Side-chain recognition between a nanobody and a RelE/ParE family toxin

The target was a RelE/ParE family toxin from a type II toxin-antitoxin system of Cloacibacillus. The sequence, which may represent one domain of the protein, was: MGSFEVRFLEAALSDLEEITIYIATENKEAVKELHALIITRAKELSTLPYRGPKVPDEKISAMGFRYLSIGKYLIFYKTEKDTVFIHRILDGRRDYPWLF

The binder was a nanobody (VHH) with the starting sequence: QWQLVESGGGLVQAGGSLRLSCTASGFTVGDNAMGWYRQTAGNEREWVAFILSSGGIRYADSVKGRFTISRDNAKNTVYLQMNSLKPEDTAVYYCAALDRRDLTYFHWGQGTPVTVSS

Computed backbone of the complex, before any changes:
Amino acid sequence: MGSFEVRFLEAALSDLEEITIYIATENKEAVKELHALIITRAKELSTLPYRGPKVPDEKISAMGFRYLSIGKYLIFYKTEKDTVFIHRILDGRRDYPWLF
Amino acid sequence: QWQLVESGGGLVQAGGSLRLSCTASGFTVGDNAMGWYRQTAGNEREWVAFILSSGGIRYADSVKGRFTISRDNAKNTVYLQMNSLKPEDTAVYYCAALDRRDLTYFHWGQGTPVTVSS
């Protein structure tokens, strides 16, 4: 009986880098708070991998994606075997279905 | 320890060009988001151009079309080619690396001053 491993995929890491670069020009403390919250919420998935709702888009949901909300950002993830893969971290106001 | 050394700053007439260089030691530029910020007196640093760890390139709107960022992995160096310079581009330019081990931490160079005269 173990917990799930949580791994950030390359695209999610690039999403984080872009967010950091963008926000850091305006408010470095907000970047640190956002990153800490993202990490904390992602770590909760190690024991509750299905806690996030399914993505509303029919196609993306059928691919097995779920999401977590943090402010205006959505963390898109998918669980396979014993691992939760963080795929993307995107502004929820974007037209994100075309980014999959 | 991670070090970044900038060079290439100076005084240039409006409309002119400069090329900034940033040589890294202690880490590989190709593995990290790398780029440039600038700072004018009395203001916070603002981002200018970055190469993300994925290889994607981003520019601030104020420099898009005029500045080009590139890297030479063999020399462990990042460049900023600045063309069509304006007096508003006058600033101290800092090379920055976003530490892939802690994506909230930047490593900074000492800065290289750029002055664009009208």
């Amino acid at each position: 009986m173990g917990s799930f491993e949580v791994r950030f995929l390359e695209a999610a890491l690039s999403d984080l880098e872009e967010i950091t670069i963008y926000i850091a020009t305006e408010n470095k403390e907000a970047v640190k708070e956002l990153h800490a919250l993202i990490i904390t919420r992602a770590k909760e998935l190690s024991t509750l991998p299905y806690r996030g709702p399914k993505v509303p888009d029919e196609k993306i949901s059928a691919m097995g994606f779920r999401y977590l909300s943090i402010g205006k950002y959505l963390i898109f993830y998918k669980t396979e075997k014993d691992t939760v893969f963080i795929h993307r971290i995107l502004d929820g106001r974007r037209d994100y279905p075309w980014l999959f | 320890q991670w070090q970044l050394v900038e060079s290439g700053g100076g005084l240039v007439q409006a409309g002119g060009s400069l090329r900034l260089s940033c040589t890294a030691s202690g880490f590989t530029v190709g593995d990290n988001a790398m780029g440039w910020y600038r700072q004018t007196a009395g203001n916070e640093r603002e981002w200018v151009a970055f190469i993300l760890s994925s290889g994607g390139i981003r520019y601030a709107d104020s420099v898009k079309g005029r500045f080009t960022i590139s890297r030479d992995n063999a020399k462990n160096t990042v460049y900023l080619q600045m063309n069509s310079l304006k007096p508003e581009d006058t600033a101290v330019y800092y090379c920055a690396a976003l530490d892939r081990r802690d994506l909230t931490y930047f490593h900074w160079g000492q800065g290289t001053p750029v002055t664009v005269s009208s």

Residues are numbered sequentially along each chain, not by an antibody convention. The site on the toxin was largely helical. One stretch presented the acidic E17 and E18, the polar S14 and T20, and the largely nonpolar L13, L16, I21 and Y22. A loop bearing A24 and T25 led on to the helical residues V31, K32 and H35.

At the outset, the nanobody's CDR2 loop made polar contacts with toxin S14, E17 and E18, its framework residues Y37 and W47 met toxin T25 and I21, and its CDR3 reached from toxin L16 to H35. All structures and effects on binding described here were computed, not measured. Each trial introduced mutations into the template, the best design up to that point.

Trial 1 changed L to V at position 98 in CDR3, where the leucine lay against toxin E17 and T20. The calculation disfavored the mutation, and the template was kept. No reliable model of the complex emerged, so the cause was uncertain, although the shorter side chain may have fitted poorly among the surrounding residues of the starting design.

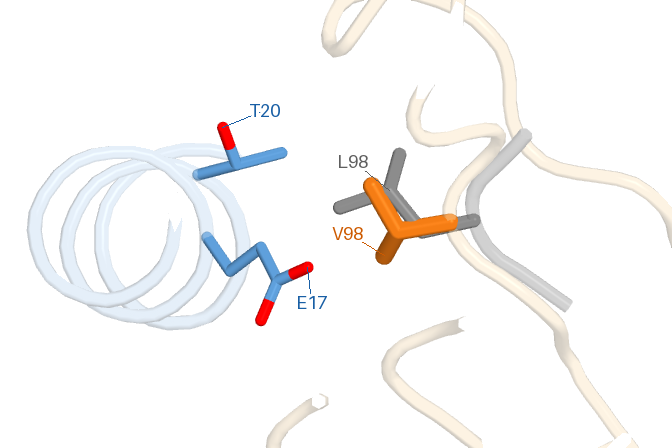
L to V at position 98, with the old side chain in gray, the new one in orange, and toxin E17 and T20 in blue. The close-ups each come from a single predicted structure, whose polar contacts are dashed; a bond that most other predictions lack is treated as absent in the text.

Trial 2 combined S to R at position 53 in CDR2 with T to L at position 104 in CDR3. S53 had hydrogen bonded to toxin E17 through both backbone and side chain, while T104 rested on toxin K32 and H35. The pair was disfavored and set aside. The variant could not be placed with confidence. Arginine might seem a natural partner for glutamate, but it may have been unable to reproduce the short-range geometry of serine.

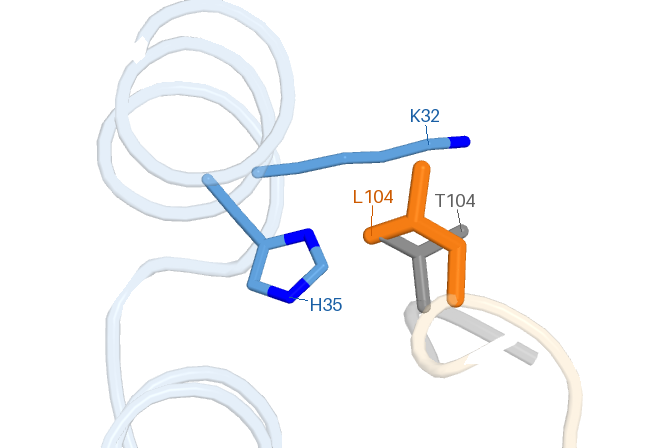
T to L at position 104, beside toxin K32 and H35.

In trial 3, S to R at position 53 was paired with L to R at position 52. The serine was bonded to toxin E17, whereas the leucine only grazed toxin S14, E17, E18 and I21. This combination was strongly disfavored, leaving the template unchanged. No dependable arrangement was found. Adjacent arginines may have crowded CDR2, despite the complementary charge of the helix opposite.

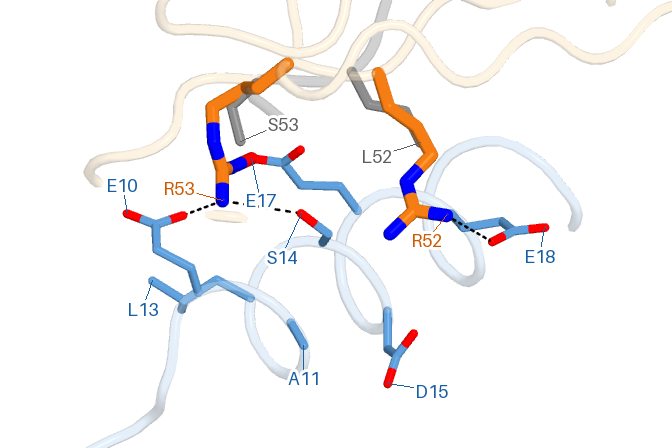
L to R at position 52 and S to R at position 53, with toxin residues including S14, E17 and E18.

Trial 4 changed S to Y at position 54 in CDR2, replacing a side chain that hydrogen bonded to toxin S14. The calculation favored the mutation, and the variant became the template. The tyrosine lay against toxin E10 and L13, and binder L103 gained contact with toxin E17. The added surface covered by the ring plausibly outweighed the loss of the serine's bond.

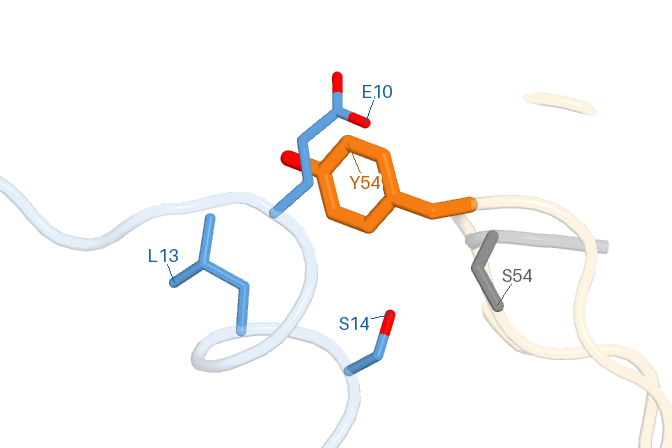
S to Y at position 54, with toxin E10, L13 and S14.

Trial 5 joined L to V at position 98 with F to V at position 106, both in CDR3. In the template, L98 touched toxin E17 and T20, and F106 touched T20 and I21. The pair was favored, and both valines were carried forward. V98 now met toxin T20 and I21, while V106 only brushed T20 and A24. In CDR2, L52 gained contact with toxin E18, and Y54 formed a backbone hydrogen bond to S14. Removing the phenylalanine may have opened I21 to V98, which would explain the contrast with trial 1, though position 54 also differed between the two.

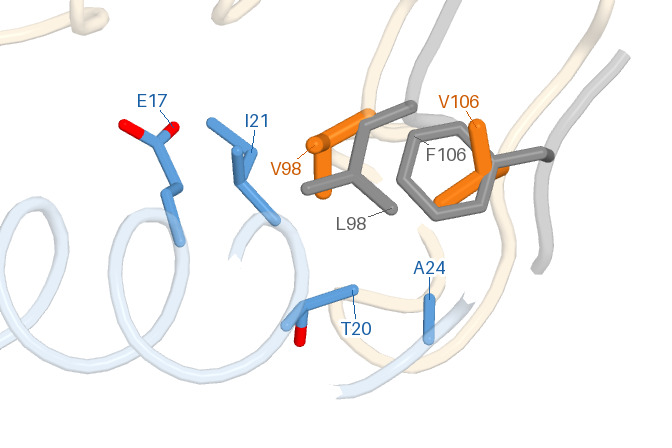
L to V at position 98 and F to V at position 106, with toxin E17, T20, I21 and A24.

Trial 6 altered CDR2 with F to L at position 50 and S to Y at position 53. The phenylalanine had covered toxin I21, and the serine had bonded to E17. The calculation strongly disfavored the variant, and neither mutation was retained. Its placement was unresolved. Loss of the ring over I21, excess bulk beside E17, or both could have been responsible.

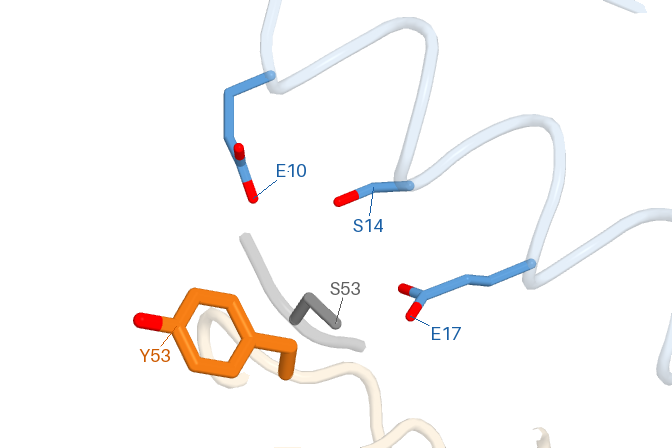
S to Y at position 53, near toxin E10, S14 and E17.

In trial 7, R to N at position 58 in CDR2 accompanied T to S at position 104. R58 had formed a salt bridge with toxin E18, and T104 had lain against V31, K32 and H35. The calculation favored the pair, which entered the template. S104 kept the threonine's partners, while N58 only skimmed toxin Y22. Binder Y37 gained contact with toxin A24, and L52 and L103 with E17, although Y54 lost its bond to S14 and V98 its contact with I21. The salt bridge was evidently dispensable, perhaps because smaller side chains let the nanobody settle differently on the helix.

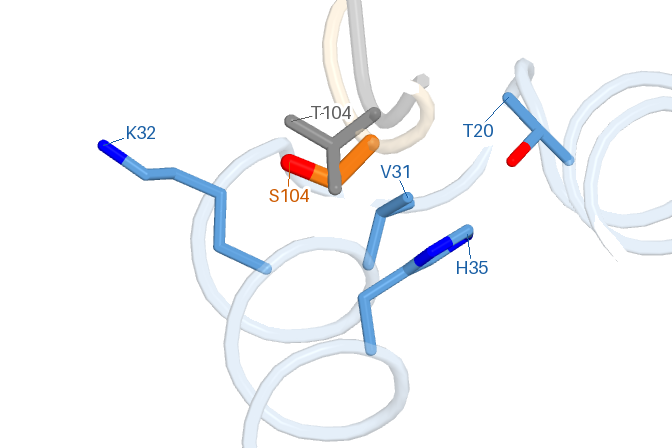
T to S at position 104, with toxin T20, V31, K32 and H35.

Trial 8 changed Y to D at position 54, where the ring then rested on toxin E10 and L13. This mutation was favored and adopted. The aspartate hydrogen bonded to toxin S14, while in CDR3 V98 regained I21 and V106 met A24. A carboxylate is a good acceptor for a serine hydroxyl, which may have contributed. The original S54 had also bonded to S14, however, so the contacts did not fully explain the order of preference at this position.

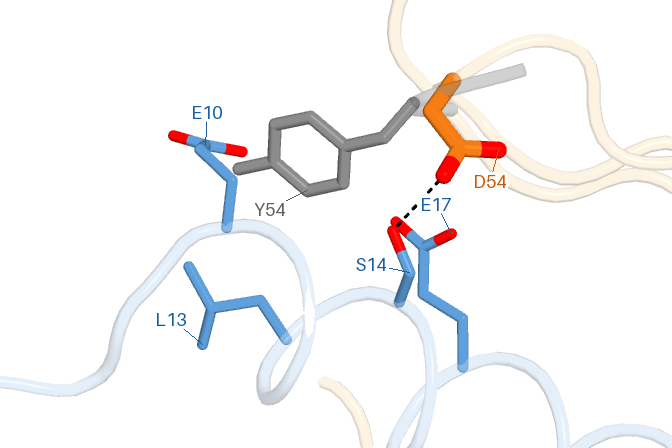
Y to D at position 54, with toxin E10, L13, S14 and E17.

Trial 9 combined D to G at position 54 with N to V at position 58, replacing the partner of toxin S14 and a residue at the edge of Y22. The result was strongly disfavored, and the template stood. Neither new residue made more than glancing contact. Binder R45 gained a backbone hydrogen bond to toxin T25, but F50 lost E18 and Y22, and Y37 lost A24. The penalty probably reflected both the missing bond to S14 and the poorer seating of these aromatic residues.

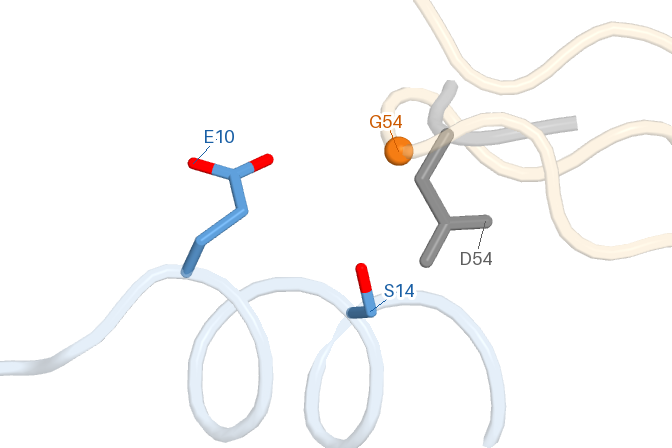
D to G at position 54, beside toxin E10 and S14.

Trial 10 introduced F to H at position 50 and S to P at position 53. By then F50 spanned toxin E18, I21 and Y22, and S53 still bonded to E17. The calculation disfavored the pair, and it was dropped. Histidine kept the ring's partners and added a hydrogen bond to E18. Proline, which has neither a hydroxyl nor an amide hydrogen, merely leaned on E17. Binder A33 gained a backbone bond to E17 and contact with I21, but apparently did not compensate for the lost serine bonds and the withdrawal of Y37 and W47 from I21.

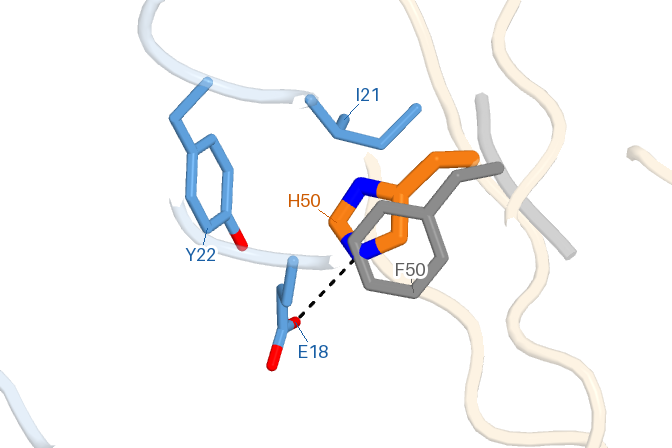
F to H at position 50, with toxin E18, I21 and Y22.

In trial 11, L to M at position 52 came with S to D at position 104. The leucine had contacted toxin E17 and E18, and the serine V31, K32 and H35. Strongly disfavored by the calculation, the variant was not kept. It yielded no trustworthy complex. Partly burying a carboxylate near V31 may have cost more than K32 could repay, but the more flexible methionine could also have been at fault.

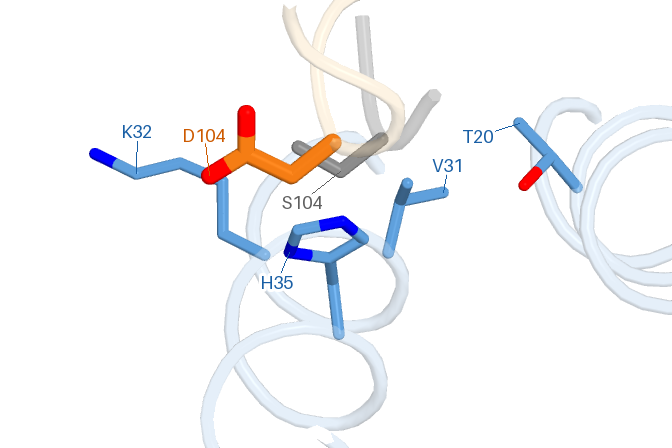
S to D at position 104, with toxin T20, V31, K32 and H35.

Trial 12 changed N to R at position 58 and S to T at position 104, the starting residues at both sites. N58 had lightly touched toxin Y22, and S104 had adjoined V31, K32 and H35. The calculation strongly disfavored this reversal, so N58 and S104 remained. The salt bridge to toxin E18 returned and T104 kept the same neighbors, but binder F50 lost E18 and Y22, and Y37 lost A24. The same losses had accompanied replacement of N58 in trial 9, suggesting that asparagine helped by allowing the aromatic residues to seat.

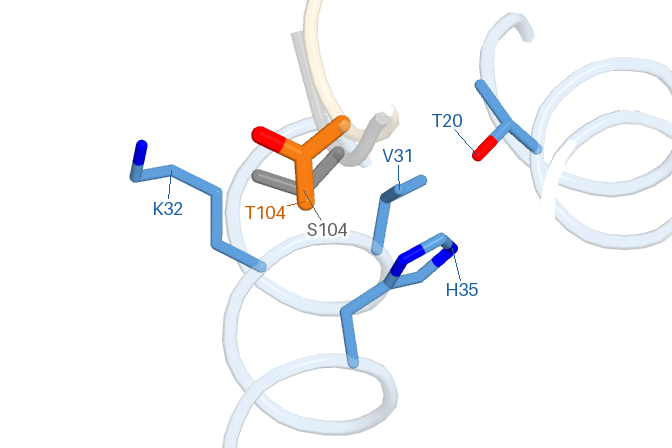
S to T at position 104, with toxin T20, V31, K32 and H35.

Trial 13 changed only F to D at position 50, removing the ring that lay across toxin E18, I21 and Y22. The mutation was strongly disfavored and discarded. Aspartate touched only I21. Binder A33 gained contact with I21, but Y37 and W47 lost it, and L52 lost E17. A short, charged group was probably a poor cover for the isoleucine and may also have been repelled by E18.

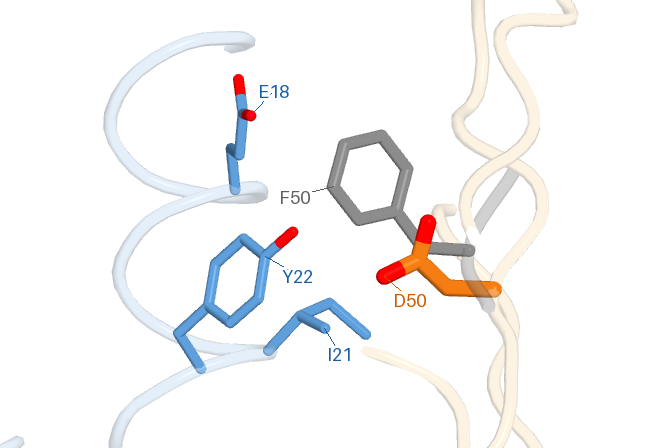
F to D at position 50, with toxin E18, I21 and Y22.

Trial 14 paired A to I at position 33 in CDR1 with F to Y at position 50. The alanine had sat against toxin E17, and the phenylalanine against E18, I21 and Y22. The calculation strongly disfavored the pair, and the template was unchanged. With no credible model of the complex, crowding by the branched isoleucine or the added hydroxyl remained a conjecture.

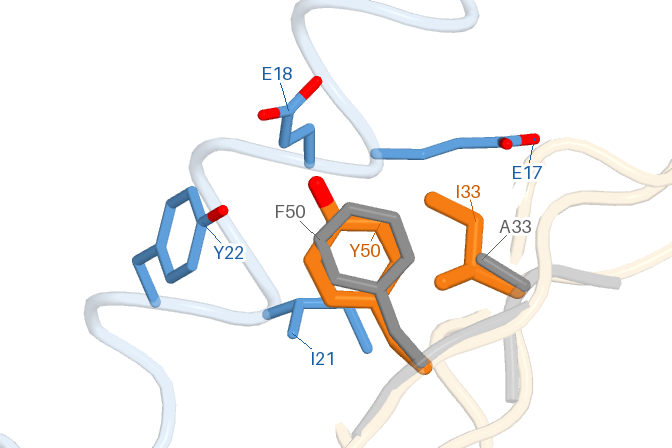
A to I at position 33 and F to Y at position 50, laid onto the template's pose, with toxin E17, E18, I21 and Y22.

Trial 15 combined G to V at position 35 in CDR1 with V to L at position 98. The glycine had no persistent contact with the toxin, and V98 touched T20 and I21. The variant was disfavored and not taken forward. V35 reached toxin I21, and L98 contacted E17, T20 and I21, but binder Y37 lost I21 and A24, and F50 lost Y22. The added bulk seemed to displace existing aromatic contacts.

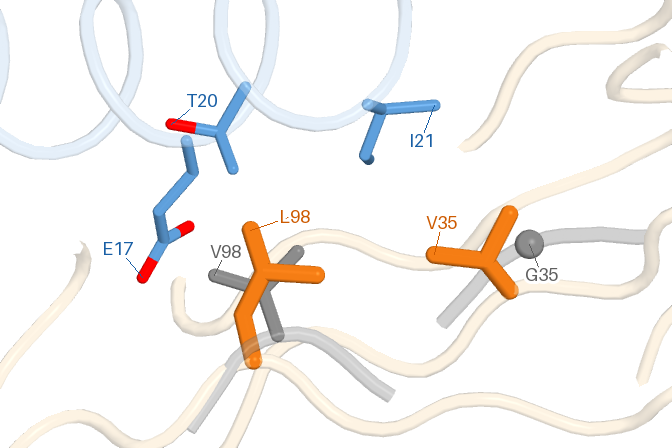
G to V at position 35 and V to L at position 98, with toxin E17, T20 and I21.

Trial 16 introduced A to R at position 33 and F to W at position 50, replacing the methyl group beside toxin E17 and the ring over E18, I21 and Y22. These mutations were strongly disfavored, and the template was retained. The nanobody could not be positioned reliably. One or both side chains may have been too large for this closely fitted region.

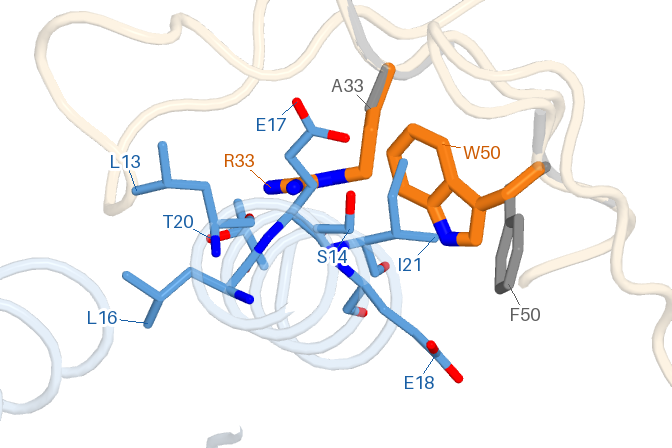
A to R at position 33 and F to W at position 50, laid onto the template's pose, with toxin residues including E17, E18 and I21.

The best design was the one produced in trial 8, carrying D54, N58, V98, S104 and V106. The calculation strongly favored it over the starting nanobody, and its interface was predicted with confidence. Its sequence was: QWQLVESGGGLVQAGGSLRLSCTASGFTVGDNAMGWYRQTAGNEREWVAFILSDGGINYADSVKGRFTISRDNAKNTVYLQMNSLKPEDTAVYYCAAVDRRDLSYVHWGQGTPVTVSS

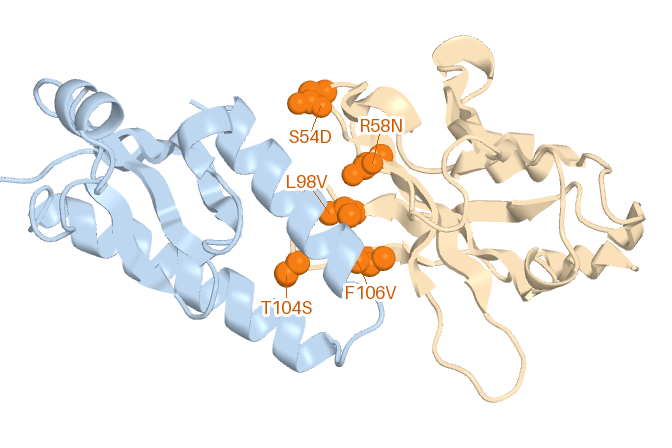
The whole final complex, with the toxin in pale blue, the nanobody in pale orange, and side chains that differ from the start as orange spheres.

The predictions favored a binder that surrounded toxin I21 with the aromatic residues Y37, W47 and F50, with Y37 also hydrogen bonding to its backbone. Beside this cluster they favored compact polar residues, S53 bonded to toxin E17 and D54 to S14, with A33 and L52 resting against E17. In CDR3, L103 lay along toxin L13, L16 and E17 and made a backbone hydrogen bond to T20. Smaller residues were preferred as pairs, V98 with V106 and N58 with S104, so their individual contributions remained unresolved.

The predictions disfavored aspartate at position 50 and every combination that replaced F50 or S53 or enlarged A33 or G35. Every variant that introduced arginine opposite the toxin's glutamates was also disfavored, although each carried a second mutation. Close fit around I21 and well-placed hydrogen bonds appeared to matter more to predicted binding than complementary charge.